Editing a minibinder against a Bacteroidota PKD domain-containing protein

The target was a PKD domain-containing protein from Bacteroidota.

Target sequence: MKATSVLFVAFLFFAASCGKTPFPCFIVSEKEDSIPVNKMVYFNAICSDNAKEYFWAFPNDSVAYEEYVGYIFRDTGNAEVSLMVGNGNKTQRMVKHLHVVQ

Starting binder: DELAEIYEEIRRAGSGDNLDFLSLMIKWIRRQRSAESAKRLFEFLADRIDDDDLLAIFEENGERILARIERNQ

Modelled complex:
Amino acid sequence: MKATSVLFVAFLFFAASCGKTPFPCFIVSEKEDSIPVNKMVYFNAICSDNAKEYFWAFPNDSVAYEEYVGYIFRDTGNAEVSLMVGNGNKTQRMVKHLHVVQ
Amino acid sequence: DELAEIYEEIRRAGSGDNLDFLSLMIKWIRRQRSAESAKRLFEFLADRIDDDDLLAIFEENGERILARIERNQ
Repeated sequence: MKATSVLFVAFLFFAASCGKTPFPCFIVSEKEDSIPVNKMVYFNAICSDNAKEYFWAFPNDSVAYEEYVGYIFRDTGNAEVSLMVGNGNKTQRMVKHLHVVQ
Repeated sequence: DELAEIYEEIRRAGSGDNLDFLSLMIKWIRRQRSAESAKRLFEFLADRIDDDDLLAIFEENGERILARIERNQ
């Protein structure tokens, strides 16, 4: 009398996650060789593909999780910004080297 | 034509934010199936950016994408 309920539950577990490899991509709101110090700079990852999750690493151990974020650089010189994107299973990471100026 | 339809889709999706607009343009170029169509789209979109600072950002990113596509052809 109860066997039919088990079959329905088993059917709900067919949806295996087969995520495509995520592709990180981001655009900076300033020229990468002329980033202004002490001014808000924006980073947009909408050009990424197969991305459900975002992880940004900025200088001084600053992190962010949104697709579109702002950051203020406090020191001139070379700065690294990384974006890691994930689909729940796999992650991929990219880095840009920016030049911060007065 | 096909390029104009892409441009109108980008305009609608960008919601008036300049960085969203540029980022969508780059996404569409990266998704082109051939280097030829990517170059045509890049040139078409560049002609429609009136702001010199935005154009410089677009060209910097778009040229990198085009170079990557050409290497992989």

All structures and effects on binding below were computed predictions, not measurements.

Step 1 was K27P/N61D/R64Q. Binder Lys27, in helix 2, hydrogen bonded to the backbone of target Ile46 and Ser48. In helix 4, Asn61 hydrogen bonded to target Lys96, and Arg64 paired with target Glu32. With these edits in place, the binder was predicted to fall far short of the parent, the starting design, which was kept. No reliable pose emerged. Proline may have distorted the helix, though polar links were removed from both helices at once.

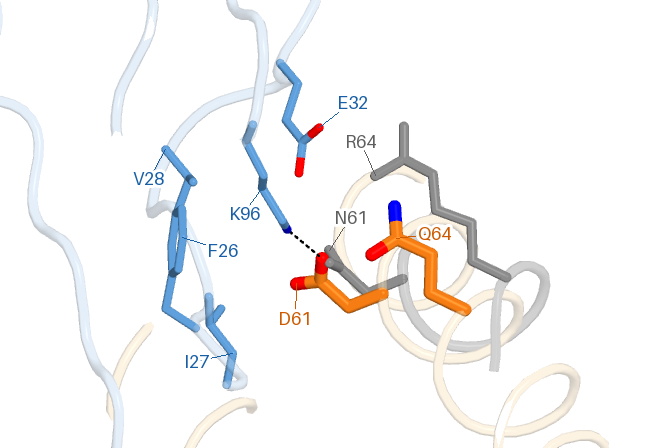
N61D and R64Q near target Ile27, Glu32 and Lys96, with old side chains gray, new ones orange and target residues blue. In every panel, a dashed line is a polar contact in that particular model; the discussion ignores those that don't recur across predictions.

Step 2, S23T/I26M/K27H, lay along helix 2. Binder Ser23 rested on target Asn44 and Ile46, Ile26 on target Ile27 and Cys47, and Lys27 reached the target backbone. Against the parent, the edits were predicted to make a much poorer binder, and were dropped. The binding mode was uncertain. This closely fitted face may have had little tolerance for new shapes.

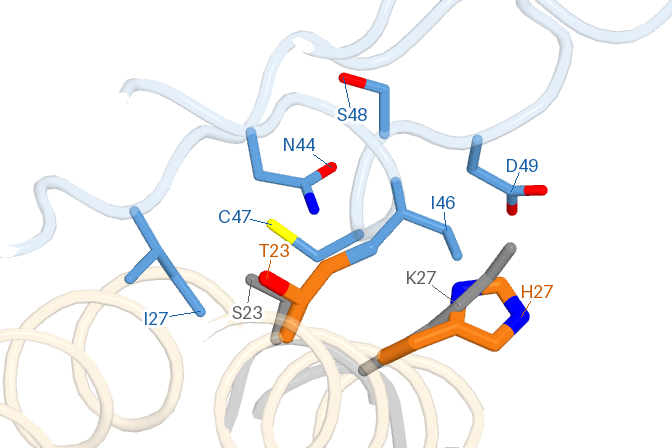
S23T and K27H beside target Asn44, Ile46, Cys47 and Ser48.

Step 3 tried L24I/I57Y/E60M. Binder Leu24 lay against target Ile46, Ile57 against target Ser29 and Glu30, and Glu60 against the like-charged target Glu32. The edits seemed to leave predicted affinity far lower, so the parent stayed. The binder could not be placed with confidence. Any relief of charge repulsion was perhaps outweighed by the bulk of tyrosine.

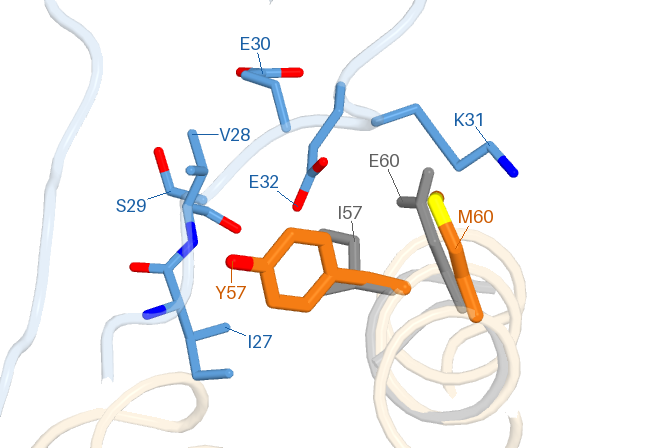
I57Y and E60M laid onto the parent's pose, by target Ser29, Glu30 and Glu32.

Step 4 was D17E/S23R/R30T. Binder Asp17, in a loop, hydrogen bonded to target Tyr68, and Ser23 sat against target Asn44 and Ile46. Binder Arg30 touched target Phe23, bonded to the Cys47 backbone and formed a salt bridge with Asp49. As a whole, the variant was expected to bind far less tightly than the parent and was discarded. It had no dependable pose. Arginine was probably too large for the serine's place, and threonine could supply neither the reach nor the charge of Arg30.

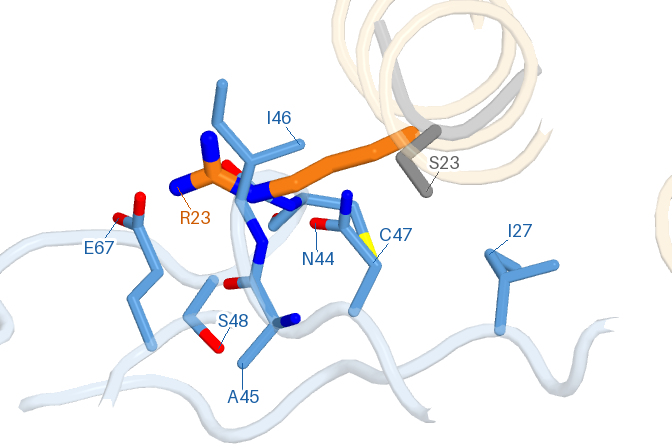
S23R laid onto the parent's pose, among target Asn44, Ile46 and Cys47.

Step 5 made K27S/R31Q/E60S. Binder Lys27 bonded to the target backbone, Arg31 paired with target Asp49, and Glu60 touched target Glu32. The variant's affinity was estimated to be far below the parent's, and it was set aside. Its placement was unresolved. Removing positive side chains near the target's backbone carbonyls and Asp49 was a plausible cause.

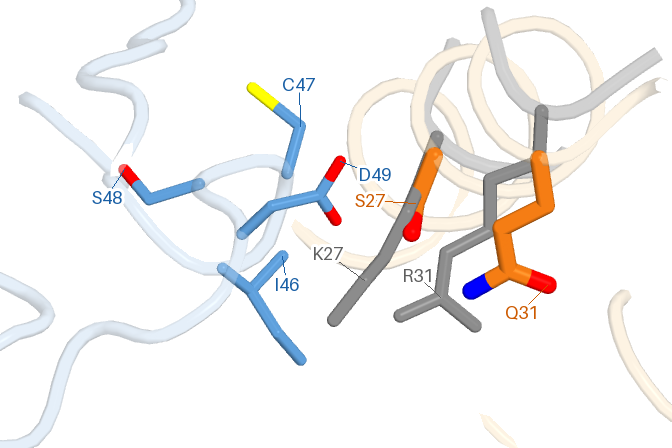
K27S and R31Q facing target Ile46, Ser48 and Asp49.

Step 6 was L19F/L24N/K27V. Binder Leu19 nestled among target Ile27, Ser29, Tyr42, Phe43, Asn44 and Tyr68, while Leu24 and Lys27 both met target Ile46. The prediction against the parent read plainly worse, and the parent was retained. Binder Phe19 kept the leucine's neighbours and added target Val28, Asn24 only grazed target Ile46, and Val27 touched target Ile46 and Cys47 without hydrogen bonding. Binder Asp17 lost target Tyr68, and Asp20 lost its bond to target Asn44. New contacts, including a salt bridge from binder Asp53 to target Lys31, apparently did not compensate.

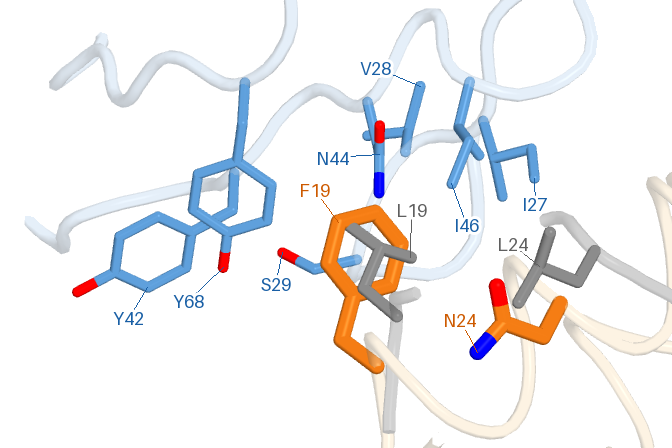
L19F and L24N against target Ile27, Val28, Tyr42, Ile46 and Tyr68.

Step 7, L19Y/K27V/E60L, changed the binder leucine beside target Tyr42 and Tyr68, the backbone-binding lysine and the glutamate next to target Glu32. So edited, the binder was predicted to underperform the parent badly, and was not kept. No convincing complex formed. Valine had been compatible with a pose in step 6, which cast suspicion on the tyrosine hydroxyl or Leu60 without separating them.

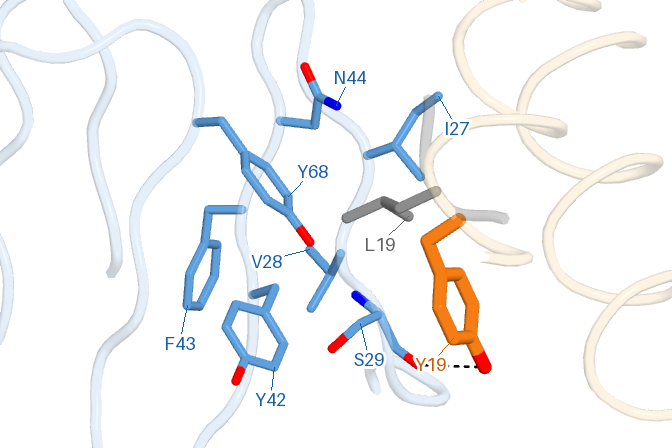
L19Y among target Ile27, Ser29, Tyr42 and Tyr68.

Step 8 was R31N/A56D/I57Q. Binder Arg31 paired with target Asp49, Ala56 brushed target Lys31, and Ile57 lay on target Ser29 and Glu30. Relative to the parent, the computed result was a far weaker binder, so the edits were dropped. Binder Asn31 hardly reached target Asp49, Asp56 made no salt bridge with target Lys31, and Gln57 hydrogen bonded to the backbone of target Val28. Binder Arg30 also lost its bond to target Cys47. The new hydrogen bond was probably a poor exchange for an ion pair and nonpolar packing.

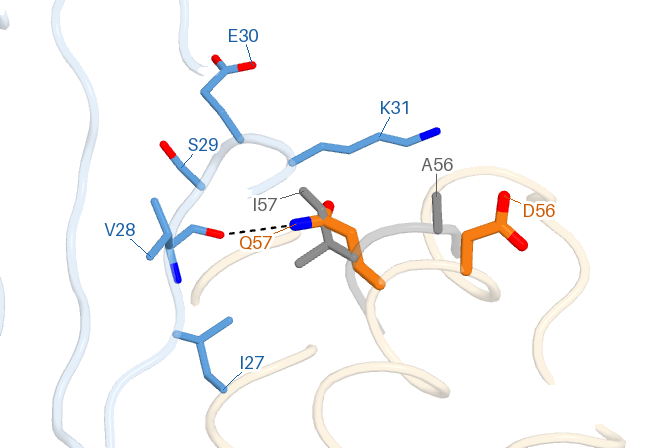
I57Q and A56D along target Val28, Ser29, Glu30 and Lys31.

Step 9, E60V/N61F/R64N, was confined to helix 4. Binder Glu60 and Arg64 both met target Glu32, while Asn61 touched target Ile27 and bonded to Lys96. Modelled affinity appeared to drop steeply, and the parent stood. No trustworthy pose was found. Valine and phenylalanine probably suited this charged patch poorly, and asparagine could not replace the salt bridge.

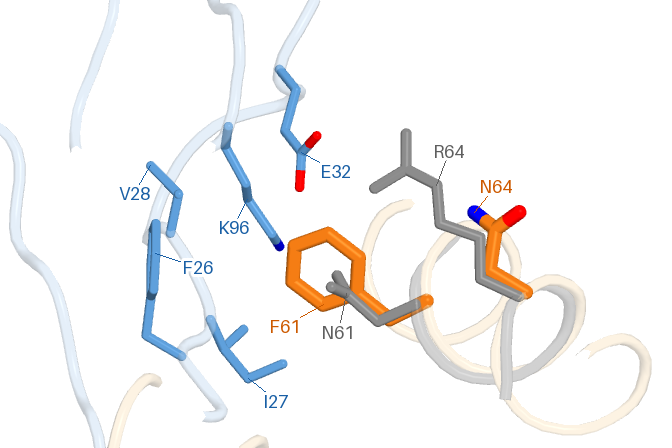
N61F and R64N laid onto the parent's pose, near target Ile27, Glu32 and Lys96.

Step 10 tried K27I/R30M/E60D. Binder Lys27 and Arg30 bonded to the target backbone from Ile46 to Ser48, Arg30 also paired with target Asp49, and Glu60 adjoined target Glu32. Taken together, the edits were expected to loosen binding greatly and were discarded. The pose was indeterminate. Isoleucine and methionine offered neither charge nor side-chain hydrogen bond donors, which likely mattered along this loop.

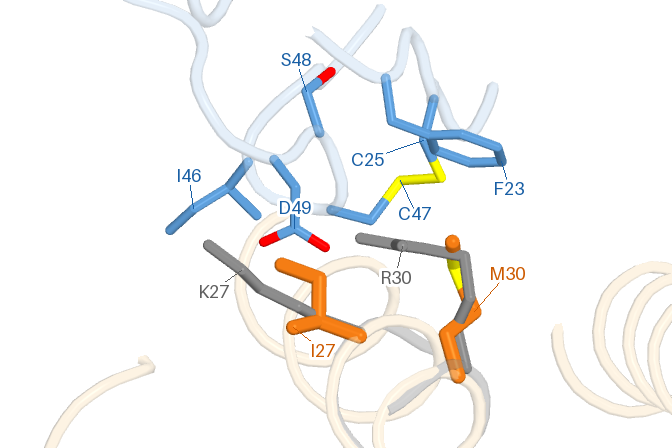
R30M and K27I laid onto the parent's pose, beside target Phe23, Cys47 and Asp49.

Step 11 was F21A/D53N/R68Q. Binder Phe21 and Asp53 had no lasting target contact, and Arg68 leaned on target Phe23. The variant's affinity was estimated to be higher than the parent's, and it became the new parent. None of the new residues held a steady contact. Binder Ser23, however, gained hydrogen bonds to target Asn44 and the backbone of Ile46 and Cys47, while Leu19 lost target Phe43. Helix 2 may have seated better, but no single edit could be credited.

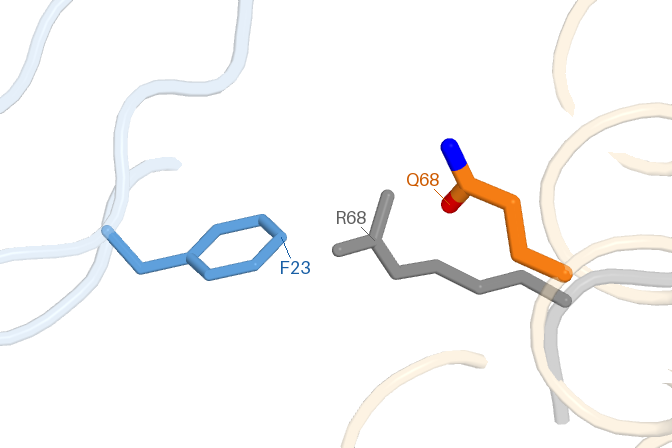
R68Q near target Phe23.

Step 12 made R30F/R31Y/A56V. Both binder arginines formed salt bridges with target Asp49, Arg30 also met target Phe23 and Cys47, and Ala56 touched target Lys31. The predicted comparison with the parent came out far worse, and the edits were abandoned. Binder Phe30 lay on target Phe23 and Asp49, Tyr31 hydrogen bonded to target Asp49, and Val56 still touched target Lys31. Aromatic packing and a neutral hydrogen bond apparently could not stand in for the paired charges.

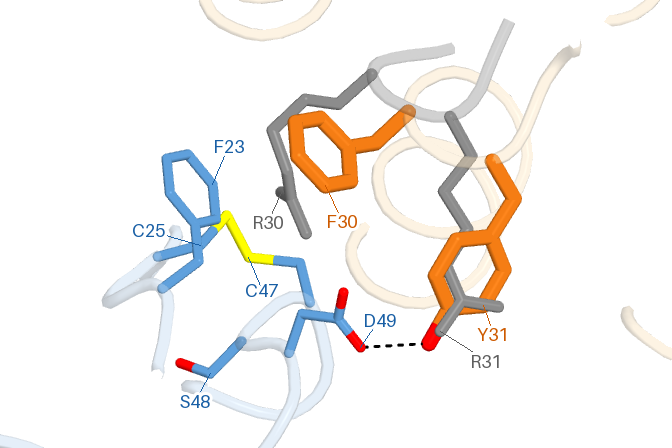
R30F and R31Y around target Phe23, Cys47 and Asp49.

Step 13 was K27A/A56L/I57S. In this parent, binder Lys27 touched target Cys47, bonded to the Ser48 backbone and paired with Asp49. Binder Ala56 and Ile57 covered target Ser29 to Lys31. With these edits, the binder was predicted to trail far behind the parent, which was kept. The model settled on no clear pose. Shortening the lysine and isoleucine may have weakened the hold of both helices.

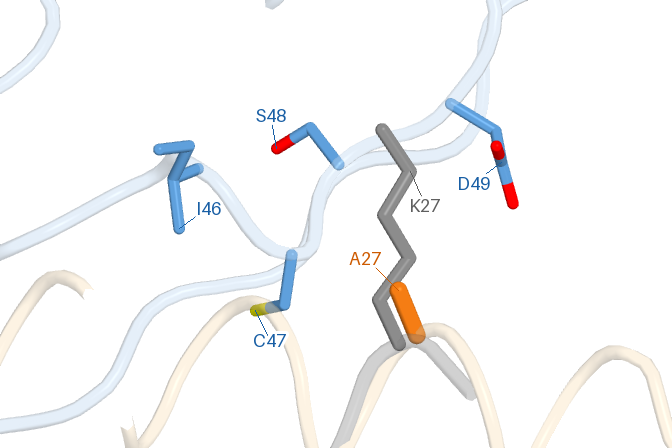
K27A laid onto the parent's pose, opposite target Cys47, Ser48 and Asp49.

Step 14 tried L3P/R11M/F42Y. Binder Leu3 and Arg11, in helix 1, and Phe42, in helix 3, had no steady contact with the target. Against the parent, the edits were predicted to give a better binder, and all were carried forward. The new residues also stayed off the interface, so contacts did not explain the gain. An effect on the binder's own fold was possible.

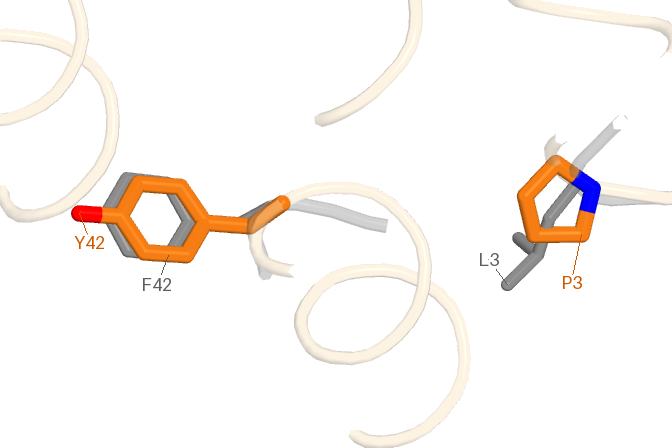
L3P and F42Y, with no target residue near enough to draw.

Step 15 was R30Y/R31H/N61I. The binder arginines flanked target Asp49, and Asn61 bonded to target Lys96. Predicted affinity seemed to end up far lower, leaving the parent in place. No secure pose was obtained. As in step 12, rings were probably poor substitutes for the arginines, and isoleucine could not accept the lysine's hydrogen bond.

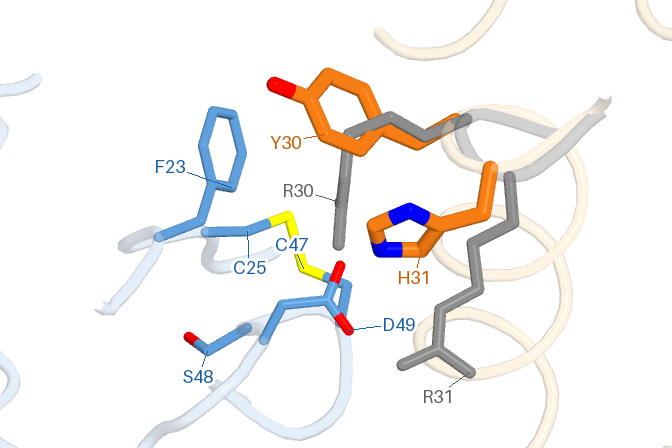
R30Y and R31H laid onto the parent's pose, by target Phe23, Cys47 and Asp49.

Step 16 made D1S/S15K/E60R. Binder Asp1 and Ser15 were loop residues without steady target contacts, while Glu60 lay against target Glu32 and bonded to its backbone. Overall, the variant was expected to bind about as tightly as the parent, which was retained. Binder Arg60 only skimmed target Glu32, forming no salt bridge, and Ala56 lost target Lys31. Relief of repulsion may have been offset by lost contact.

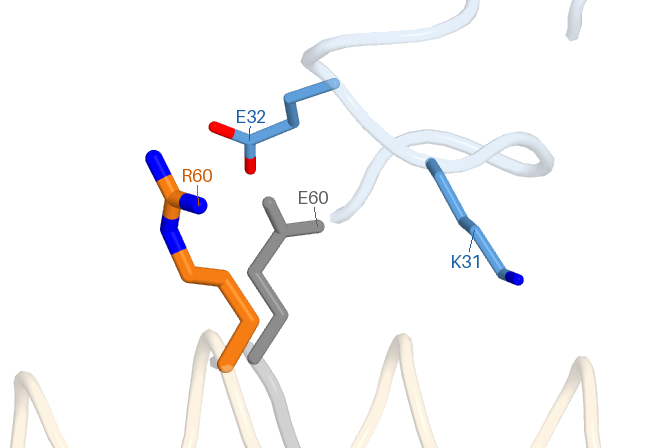
E60R next to target Lys31 and Glu32.

Step 17 was S23F/I26Y/E60K. Binder Ser23 hydrogen bonded to target Asn44, Ile46 and Cys47, Ile26 rested on target Ile27 and Cys47, and Glu60 met target Glu32. Affinity was estimated to be much lower than the parent's, and the variant was dropped. Its position on the target was uncertain. Since a positive residue at binder position 60 had been tolerated, crowding by the aromatic rings was the likelier cause.

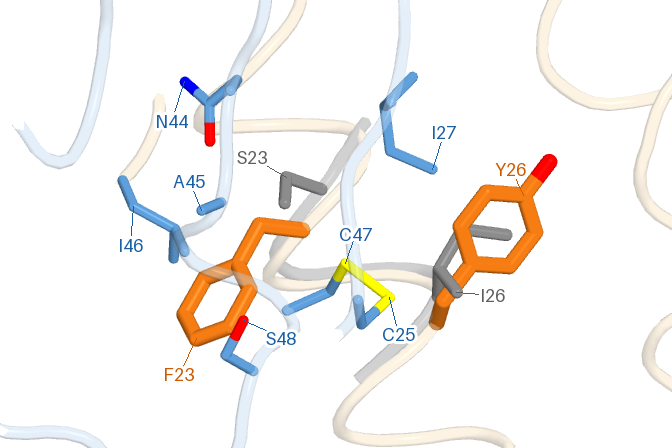
S23F and I26Y laid onto the parent's pose, against target Ile27, Asn44, Ile46 and Cys47.

Step 18 tried S23P/K27H/E60R. Binder Ser23 and Lys27 shared the hydrogen bonding to the target backbone from Ile46 to Ser48, and Glu60 touched target Glu32. The computed verdict against the parent was far worse, and the parent stayed. No firm pose resulted. E60R had been part of a neutral step, so suspicion fell on the other edits: proline removed the hydroxyl and could bend helix 2, and histidine lacked lysine's reach.

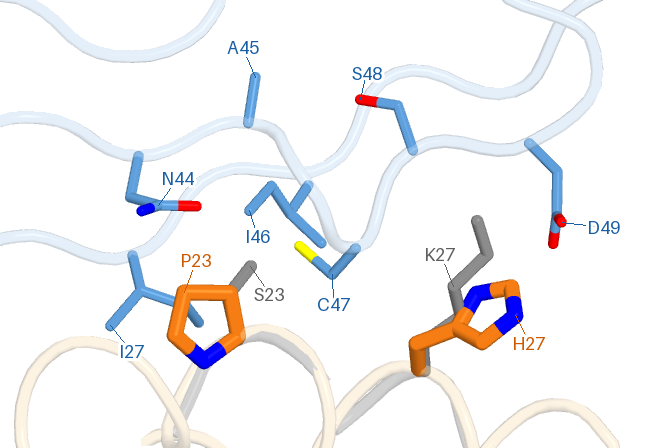
S23P and K27H laid onto the parent's pose, along target Asn44, Ile46, Cys47 and Ser48.

The best design was the step 14 variant, carrying L3P/R11M/F21A/F42Y/D53N/R68Q. It was predicted to bind better than the starting design, with a confidently modelled interface.

Final binder: DEPAEIYEEIMRAGSGDNLDALSLMIKWIRRQRSAESAKRLYEFLADRIDDDNLLAIFEENGERILAQIERNQ

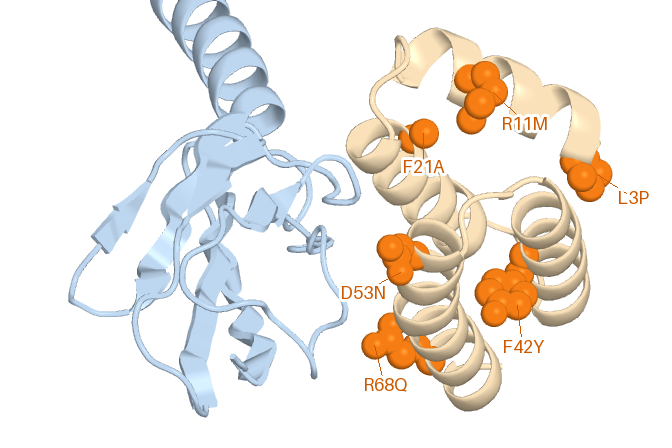
The final complex, with the target pale blue, the binder pale orange and side chains that differ from the start as orange spheres.

The predictions favored a binder that preserved the helix 2 face: Leu19 in the patch around target Ile27, Tyr42 and Tyr68, aliphatic Leu24 and Ile26 against target Ile46 and Cys47, and Asp17 and Asp20 bonding to target Tyr68 and Asn44. They favored a small hydroxyl side chain at binder position 23, and long, positive ones at 27, 30 and 31 to meet the target backbone from Ile46 to Ser48 and the charge of Asp49. On helix 4, they favored Ile57 on target Ser29 and Glu30, Asn61 for target Lys96 and Arg64 for target Glu32, with some latitude at position 60.

Variants that put proline or aromatic rings into the binding face, or removed its positive charges, fared poorly, while the predicted gains came from edits at or beyond the interface's edge. Because edits always came in groups, each of these preferences remained an inference.